# Substitutions in an antibody Fv designed against ParE

The starting design was an antibody Fv modelled against a mostly helical face of the plasmid stabilization system protein ParE from Methylobacteriaceae. All structures and effects on binding described here came from computational prediction, not from experiment.

Target sequence: MRLRLTRPAASQLDKVLAYLDRRNPQGARKVQQRLGAAMDLLLHHPFAGSRTARPGIRRLMARPYPYAITYQVAANEIVILGIRHTARRPQP

Starting design: VH: QVQLVQSGAEVKKPGASVKVSCKAFGYTFTEHRIHWVRQAPGQGLEWVGWINPENGNTNYAQKFQGRVTMTRDTSISTAYMELSRLRSDDTAVYYCARRGGLLPTFDIWGQGTMVTVSS VL: DIQMTQSPSSVSASVGDRVTIACRASESVSVFLNWYQQRPGKAPQLLIYAASILHSGVPSRFSGSGSGTDFTLTINSLQPEDFATYYCQQISGITSTFGGGTKLEIK

Numbering is sequential along each chain. Heavy-chain Leu103 and light-chain Phe32 met at target Leu13, with Leu103 also forming a backbone hydrogen bond to target Asp14. Heavy-chain Arg33 and Glu54 made salt bridges with target Asp21 and Arg22, respectively. The light-chain loops spread from target Leu5 and Arg7 to the helical stretch between Pro25 and Asp40. Each variant was made from, and compared with, the best design so far, called the template.

## Tyrosine in place of light-chain Ser28

With tyrosine in place of light-chain Ser28, the variant ranked far lower than the template. This CDR-L1 serine had hydrogen-bonded to target Asp40. The variant could not be placed reliably on the target, so crowding by the ring remained only a possible explanation.

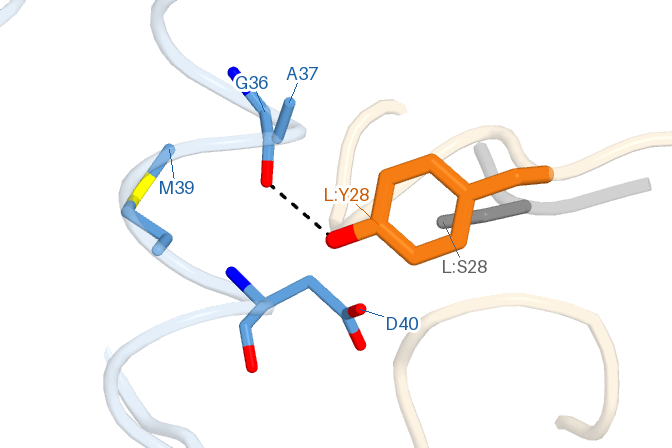
Tyrosine (orange) in place of light-chain Ser28 (gray), with target Gly36, Ala37, Met39 and Asp40 in blue. Each close-up shows one of several predicted models, with close polar atoms joined by dashes; the text follows the consensus of the predictions, so the two can differ.

## Serine in place of light-chain Ile94

Serine in place of light-chain Ile94 left the ranking about level, and the template was kept. The CDR-L3 isoleucine had rested against target Pro25, Gln26 and Arg29, whereas serine only grazed Arg29. A new backbone hydrogen bond between heavy-chain Leu102 and target Asp14 may have offset the lost packing.

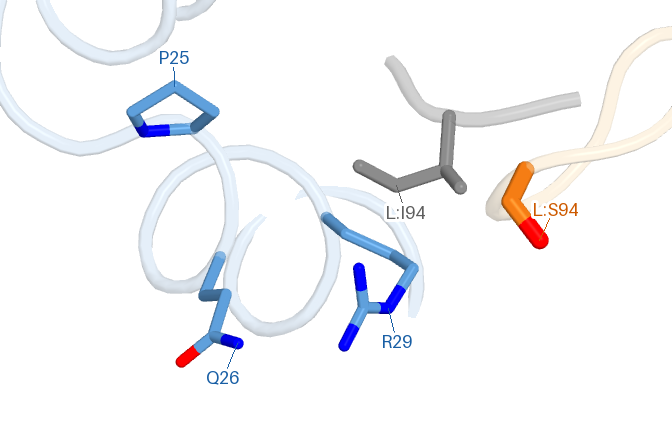
Serine in place of light-chain Ile94, with target Pro25, Gln26 and Arg29.

## Tyrosine in place of light-chain Ser30

The predicted effect of tyrosine in place of light-chain Ser30 was negative. The CDR-L1 serine had lain against target Gly36, and the ring extended that contact to Ala37 and Asp40. However, light-chain Ser28 lost its hydrogen bond to target Asp40, and light-chain Phe32 left target Leu17. Glycine lets a partner approach a helix closely, and added bulk may have disturbed that fit.

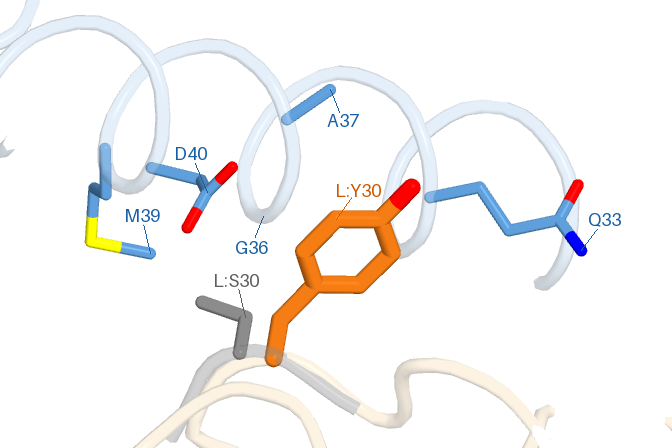
Tyrosine in place of light-chain Ser30, with target Gly36, Ala37 and Asp40.

## Tryptophan in place of heavy-chain Arg33, lysine in place of light-chain Ser52

Tryptophan in place of heavy-chain Arg33, together with lysine in place of light-chain Ser52, ranked far lower. The CDR-H1 arginine had paired with target Asp21, and the CDR-L2 serine had lightly touched target Arg4 and Leu5. No dependable arrangement emerged for the variant. Tryptophan cannot form a salt bridge, and lysine might have been repelled by target Arg4, but neither substitution was tested alone.

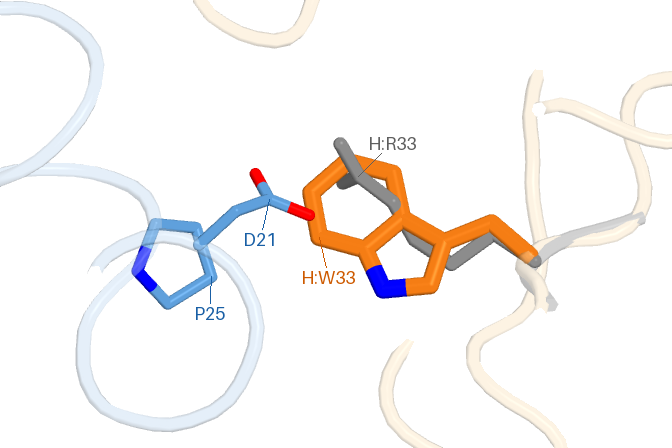
Tryptophan in place of heavy-chain Arg33, laid onto the template's pose, with target Asp21 and Pro25.

## Asparagine in place of heavy-chain Gly101, lysine in place of light-chain Ser30

Combining asparagine in place of heavy-chain Gly101 with lysine in place of light-chain Ser30 had a strongly negative predicted effect. The CDR-H3 glycine had just reached target Asp14, while the serine had sat against target Gly36. Either site may have lacked room for a longer side chain, although the modelled complex was too uncertain to tell.

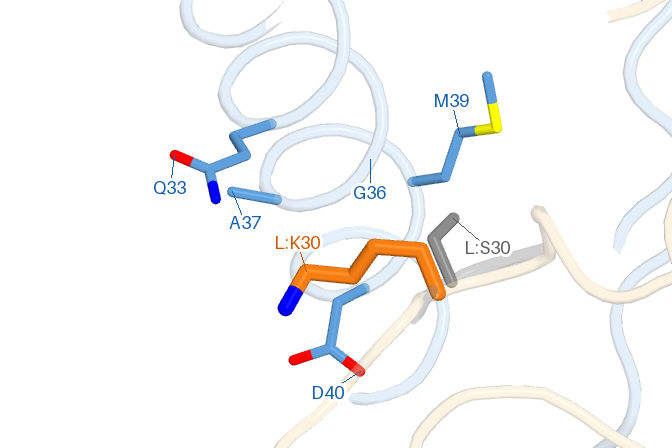
Lysine in place of light-chain Ser30, with target Gln33, Gly36 and Asp40.

## Tryptophan in place of light-chain Phe32

The variant carrying tryptophan in place of light-chain Phe32 ranked much lower. The CDR-L1 phenylalanine had nestled against target Leu13, Leu17 and Gln32; tryptophan exchanged the Leu17 contact for one with Gly36. Elsewhere, light-chain Ile94 lost target Pro25, and heavy-chain Arg33 came near the like charge of target Arg29. The larger ring appeared to shift the wider interface.

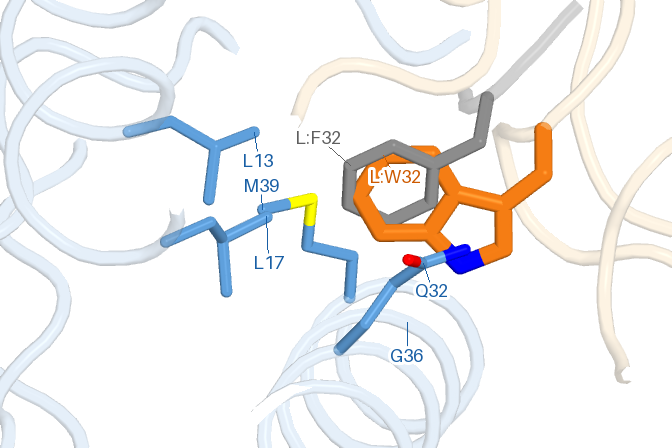
Tryptophan in place of light-chain Phe32, with target Leu13, Leu17, Gln32 and Gly36.

## Histidine in place of light-chain Phe32

Histidine in place of light-chain Phe32 also ranked far lower. Its contacts could not be established, but a smaller, more polar ring was probably a poor partner for target Leu13 and Leu17. Together, the two substitutions here suggested that both size and hydrophobicity mattered.

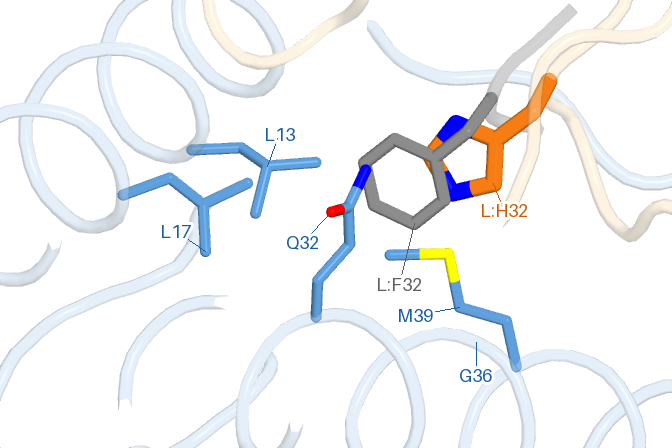
Histidine in place of light-chain Phe32, with target Leu13, Leu17 and Gln32.

## Phenylalanine in place of light-chain Val31

For phenylalanine in place of light-chain Val31, the predicted effect was strongly negative. The CDR-L1 valine had made a hydrophobic contact with target Leu5, and the variant found no well-defined position on the target. Since both side chains are nonpolar, size or shape was the likelier cause.

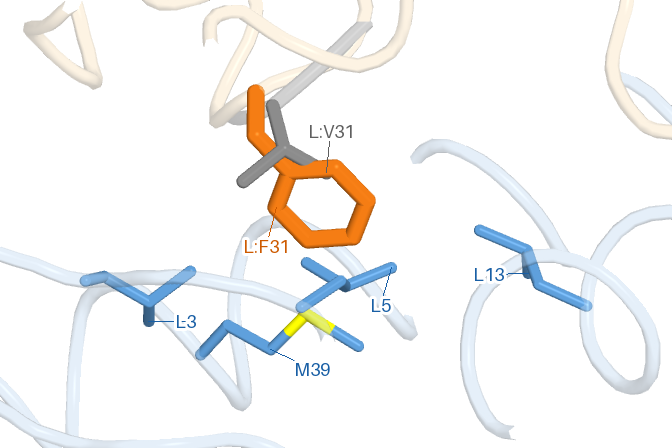
Phenylalanine in place of light-chain Val31, with target Leu3, Leu5, Leu13 and Met39.

## Histidine in place of light-chain Ser28

With histidine in place of light-chain Ser28, the design ranked far lower. Histidine kept the hydrogen bond to target Asp40 and added packing against it, while heavy-chain Leu102 gained a backbone hydrogen bond to target Asp14. These contacts did not explain the drop.

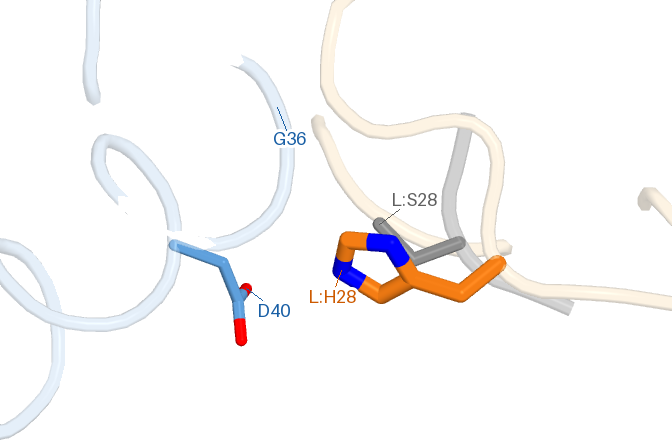
Histidine in place of light-chain Ser28, with target Gly36 and Asp40.

## Valine in place of heavy-chain Gly101, histidine in place of light-chain Gly93

Valine in place of heavy-chain Gly101, paired with histidine in place of light-chain Gly93, ranked lower, leaving the starting design as the template. Valine, like glycine, only brushed target Asp14. In CDR-L3, Gly93 had skimmed target Asp21, Pro25 and Gln32, whereas histidine pressed against Leu17, Asp21 and Ala28 and hydrogen-bonded to Asp21. The added contacts did not account for the result; either loop may have needed glycine's backbone freedom.

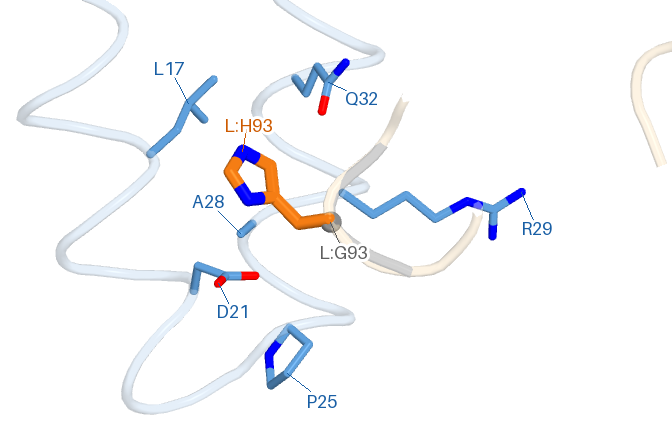
Histidine in place of light-chain Gly93, with target Leu17, Asp21 and Ala28.

## Glycine in place of light-chain Ile94, proline in place of light-chain Thr95

Glycine in place of light-chain Ile94, together with proline in place of light-chain Thr95, had a positive predicted effect, and this variant became the template. Glycine gave up the packing against target Pro25, Gln26 and Arg29, retaining only a slight touch on Arg29. Neither threonine nor proline contacted the target consistently. Heavy-chain Leu102, however, gained a backbone hydrogen bond to target Asp14 and packing against Leu17 and Ala18, while light-chain Phe32 lost target Leu17. The benefit therefore seemed indirect, perhaps arising from a reshaped CDR-L3, and this variant alone could not assign it to either substitution.

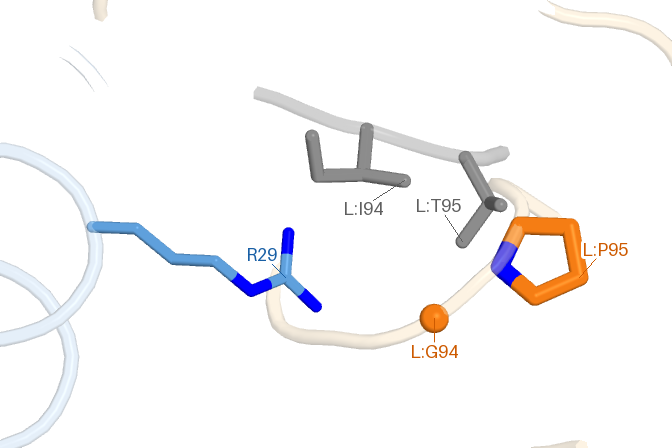
Glycine and proline in place of light-chain Ile94 and Thr95, with the old binder laid onto the new pose beside target Arg29.

## Isoleucine in place of heavy-chain Leu103, phenylalanine in place of light-chain Ser30

A variant with isoleucine in place of heavy-chain Leu103 and phenylalanine in place of light-chain Ser30 ranked far lower than the new template. The CDR-H3 leucine had covered target Ala10, Leu13 and Asp14, with a backbone hydrogen bond to Asp14; isoleucine retained only Leu13. Phenylalanine spread over target Gly36, Ala37 and Asp40 but lacked the hydrogen bond that serine made to the Gly36 backbone in this template. Heavy-chain Leu102 also lost target Leu17, Ala18 and Asp21. Either substitution could have been responsible.

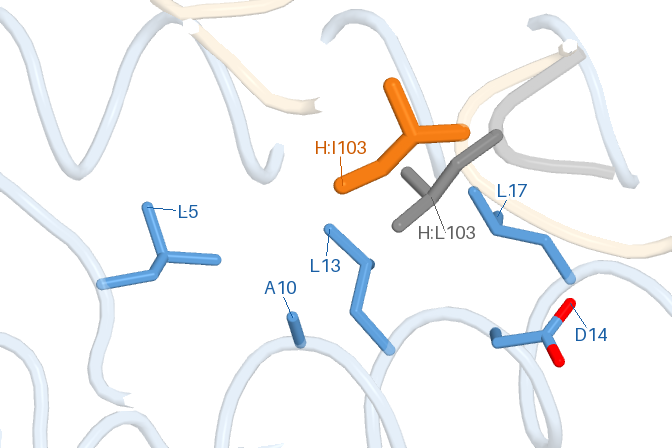
Isoleucine in place of heavy-chain Leu103, with target Ala10, Leu13 and Asp14.

## Proline in place of heavy-chain Leu103, tyrosine in place of light-chain Leu54

The predicted effect of proline in place of heavy-chain Leu103 plus tyrosine in place of light-chain Leu54 was strongly negative. In CDR-L2, tyrosine preserved the backbone hydrogen bond to target Arg7. Proline, which has no amide hydrogen to donate, lost the bond to target Asp14 and contacted only Leu13. Heavy-chain Leu102 traded packing against target Leu17, Ala18 and Asp21 for Asp14, and light-chain Ile53 gained target Leu5. The similar losses in both Leu103 variants pointed to a disturbed CDR-H3, though neither isolated that position.

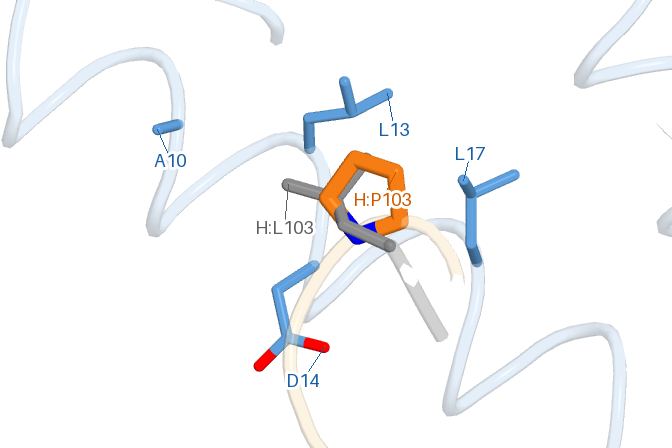
Proline in place of heavy-chain Leu103, with target Ala10, Leu13, Asp14 and Leu17.

## Isoleucine in place of light-chain Gly94

Isoleucine in place of light-chain Gly94 ranked higher and was carried forward. It packed against target Arg29, which glycine had scarcely reached, plausibly using the nonpolar stem of the arginine. The template now differed from the start only by light-chain Pro95, suggesting that proline had supplied the earlier gain, perhaps by stiffening the loop.

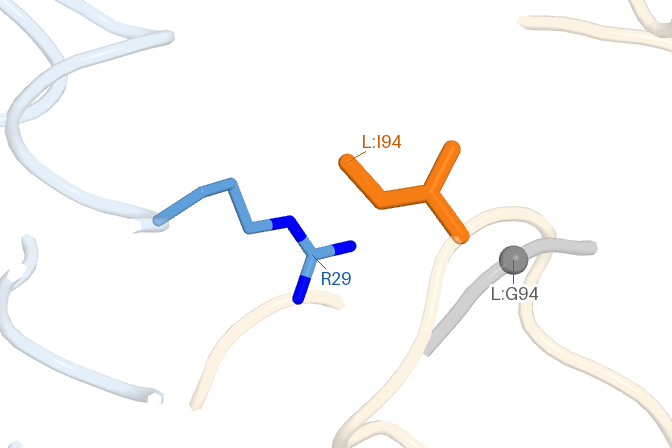
Isoleucine in place of light-chain Gly94, with target Arg29.

## Tyrosine in place of heavy-chain Leu102

With tyrosine in place of heavy-chain Leu102, the predicted effect was positive, and the substitution was kept. In the latest template, this CDR-H3 leucine had lain against target Leu13 and Asp14. Tyrosine retained the backbone hydrogen bond to target Asp14, packed instead against Leu17, Ala18, Asp21 and Gln32, and hydrogen-bonded to Gln32. A broad ring with a polar tip appeared to suit this mixed nonpolar and polar surface.

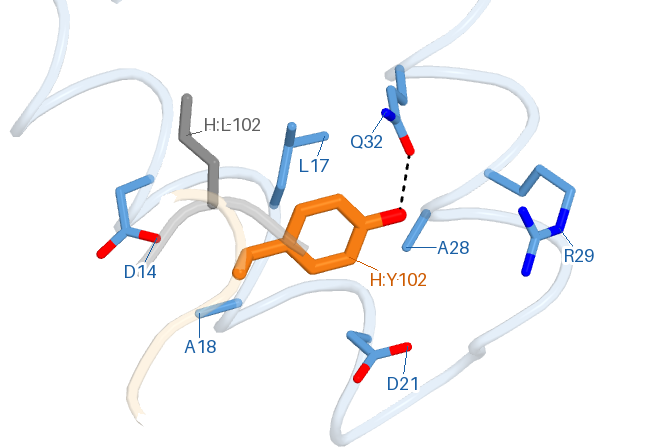
Tyrosine in place of heavy-chain Leu102, with target Asp14, Leu17, Ala18, Asp21 and Gln32.

## The final design and what the predictions favored

The best design carried proline in place of light-chain Thr95 and tyrosine in place of heavy-chain Leu102. It ranked far higher than the start, and its interface was predicted with confidence.

Final design: VH: QVQLVQSGAEVKKPGASVKVSCKAFGYTFTEHRIHWVRQAPGQGLEWVGWINPENGNTNYAQKFQGRVTMTRDTSISTAYMELSRLRSDDTAVYYCARRGGYLPTFDIWGQGTMVTVSS VL: DIQMTQSPSSVSASVGDRVTIACRASESVSVFLNWYQQRPGKAPQLLIYAASILHSGVPSRFSGSGSGTDFTLTINSLQPEDFATYYCQQISGIPSTFGGGTKLEIK

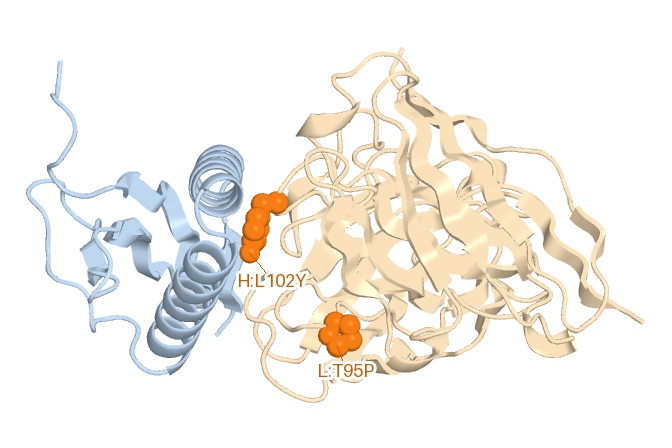
The final complex, with the target pale blue, the binder pale orange and the side chains that differ from the start as orange spheres.

The predictions favored a hydrophobic center, with heavy-chain Leu103 and light-chain Phe32 on target Leu13, beside heavy-chain Tyr102 spanning target Leu17 and Gln32. Aliphatic light-chain residues surrounded it: Val31 on target Leu5 and Met39, Ile53 on target Arg7 and Ala10, and Ile94 on target Arg29. Light-chain Pro95 apparently helped from outside the contact surface.

The favored polar anchors were heavy-chain Arg33 opposite target Asp21, light-chain Ser28 opposite target Asp40, and backbone hydrogen bonds to target Arg7, Asp14 and Gln32. The predictions disfavored bulky side chains at light-chain positions 28, 30 and 31, and a larger or more polar ring at light-chain position 32. On the weaker evidence of paired substitutions, they also argued against replacing heavy-chain Arg33, Gly101 or Leu103, or light-chain Gly93.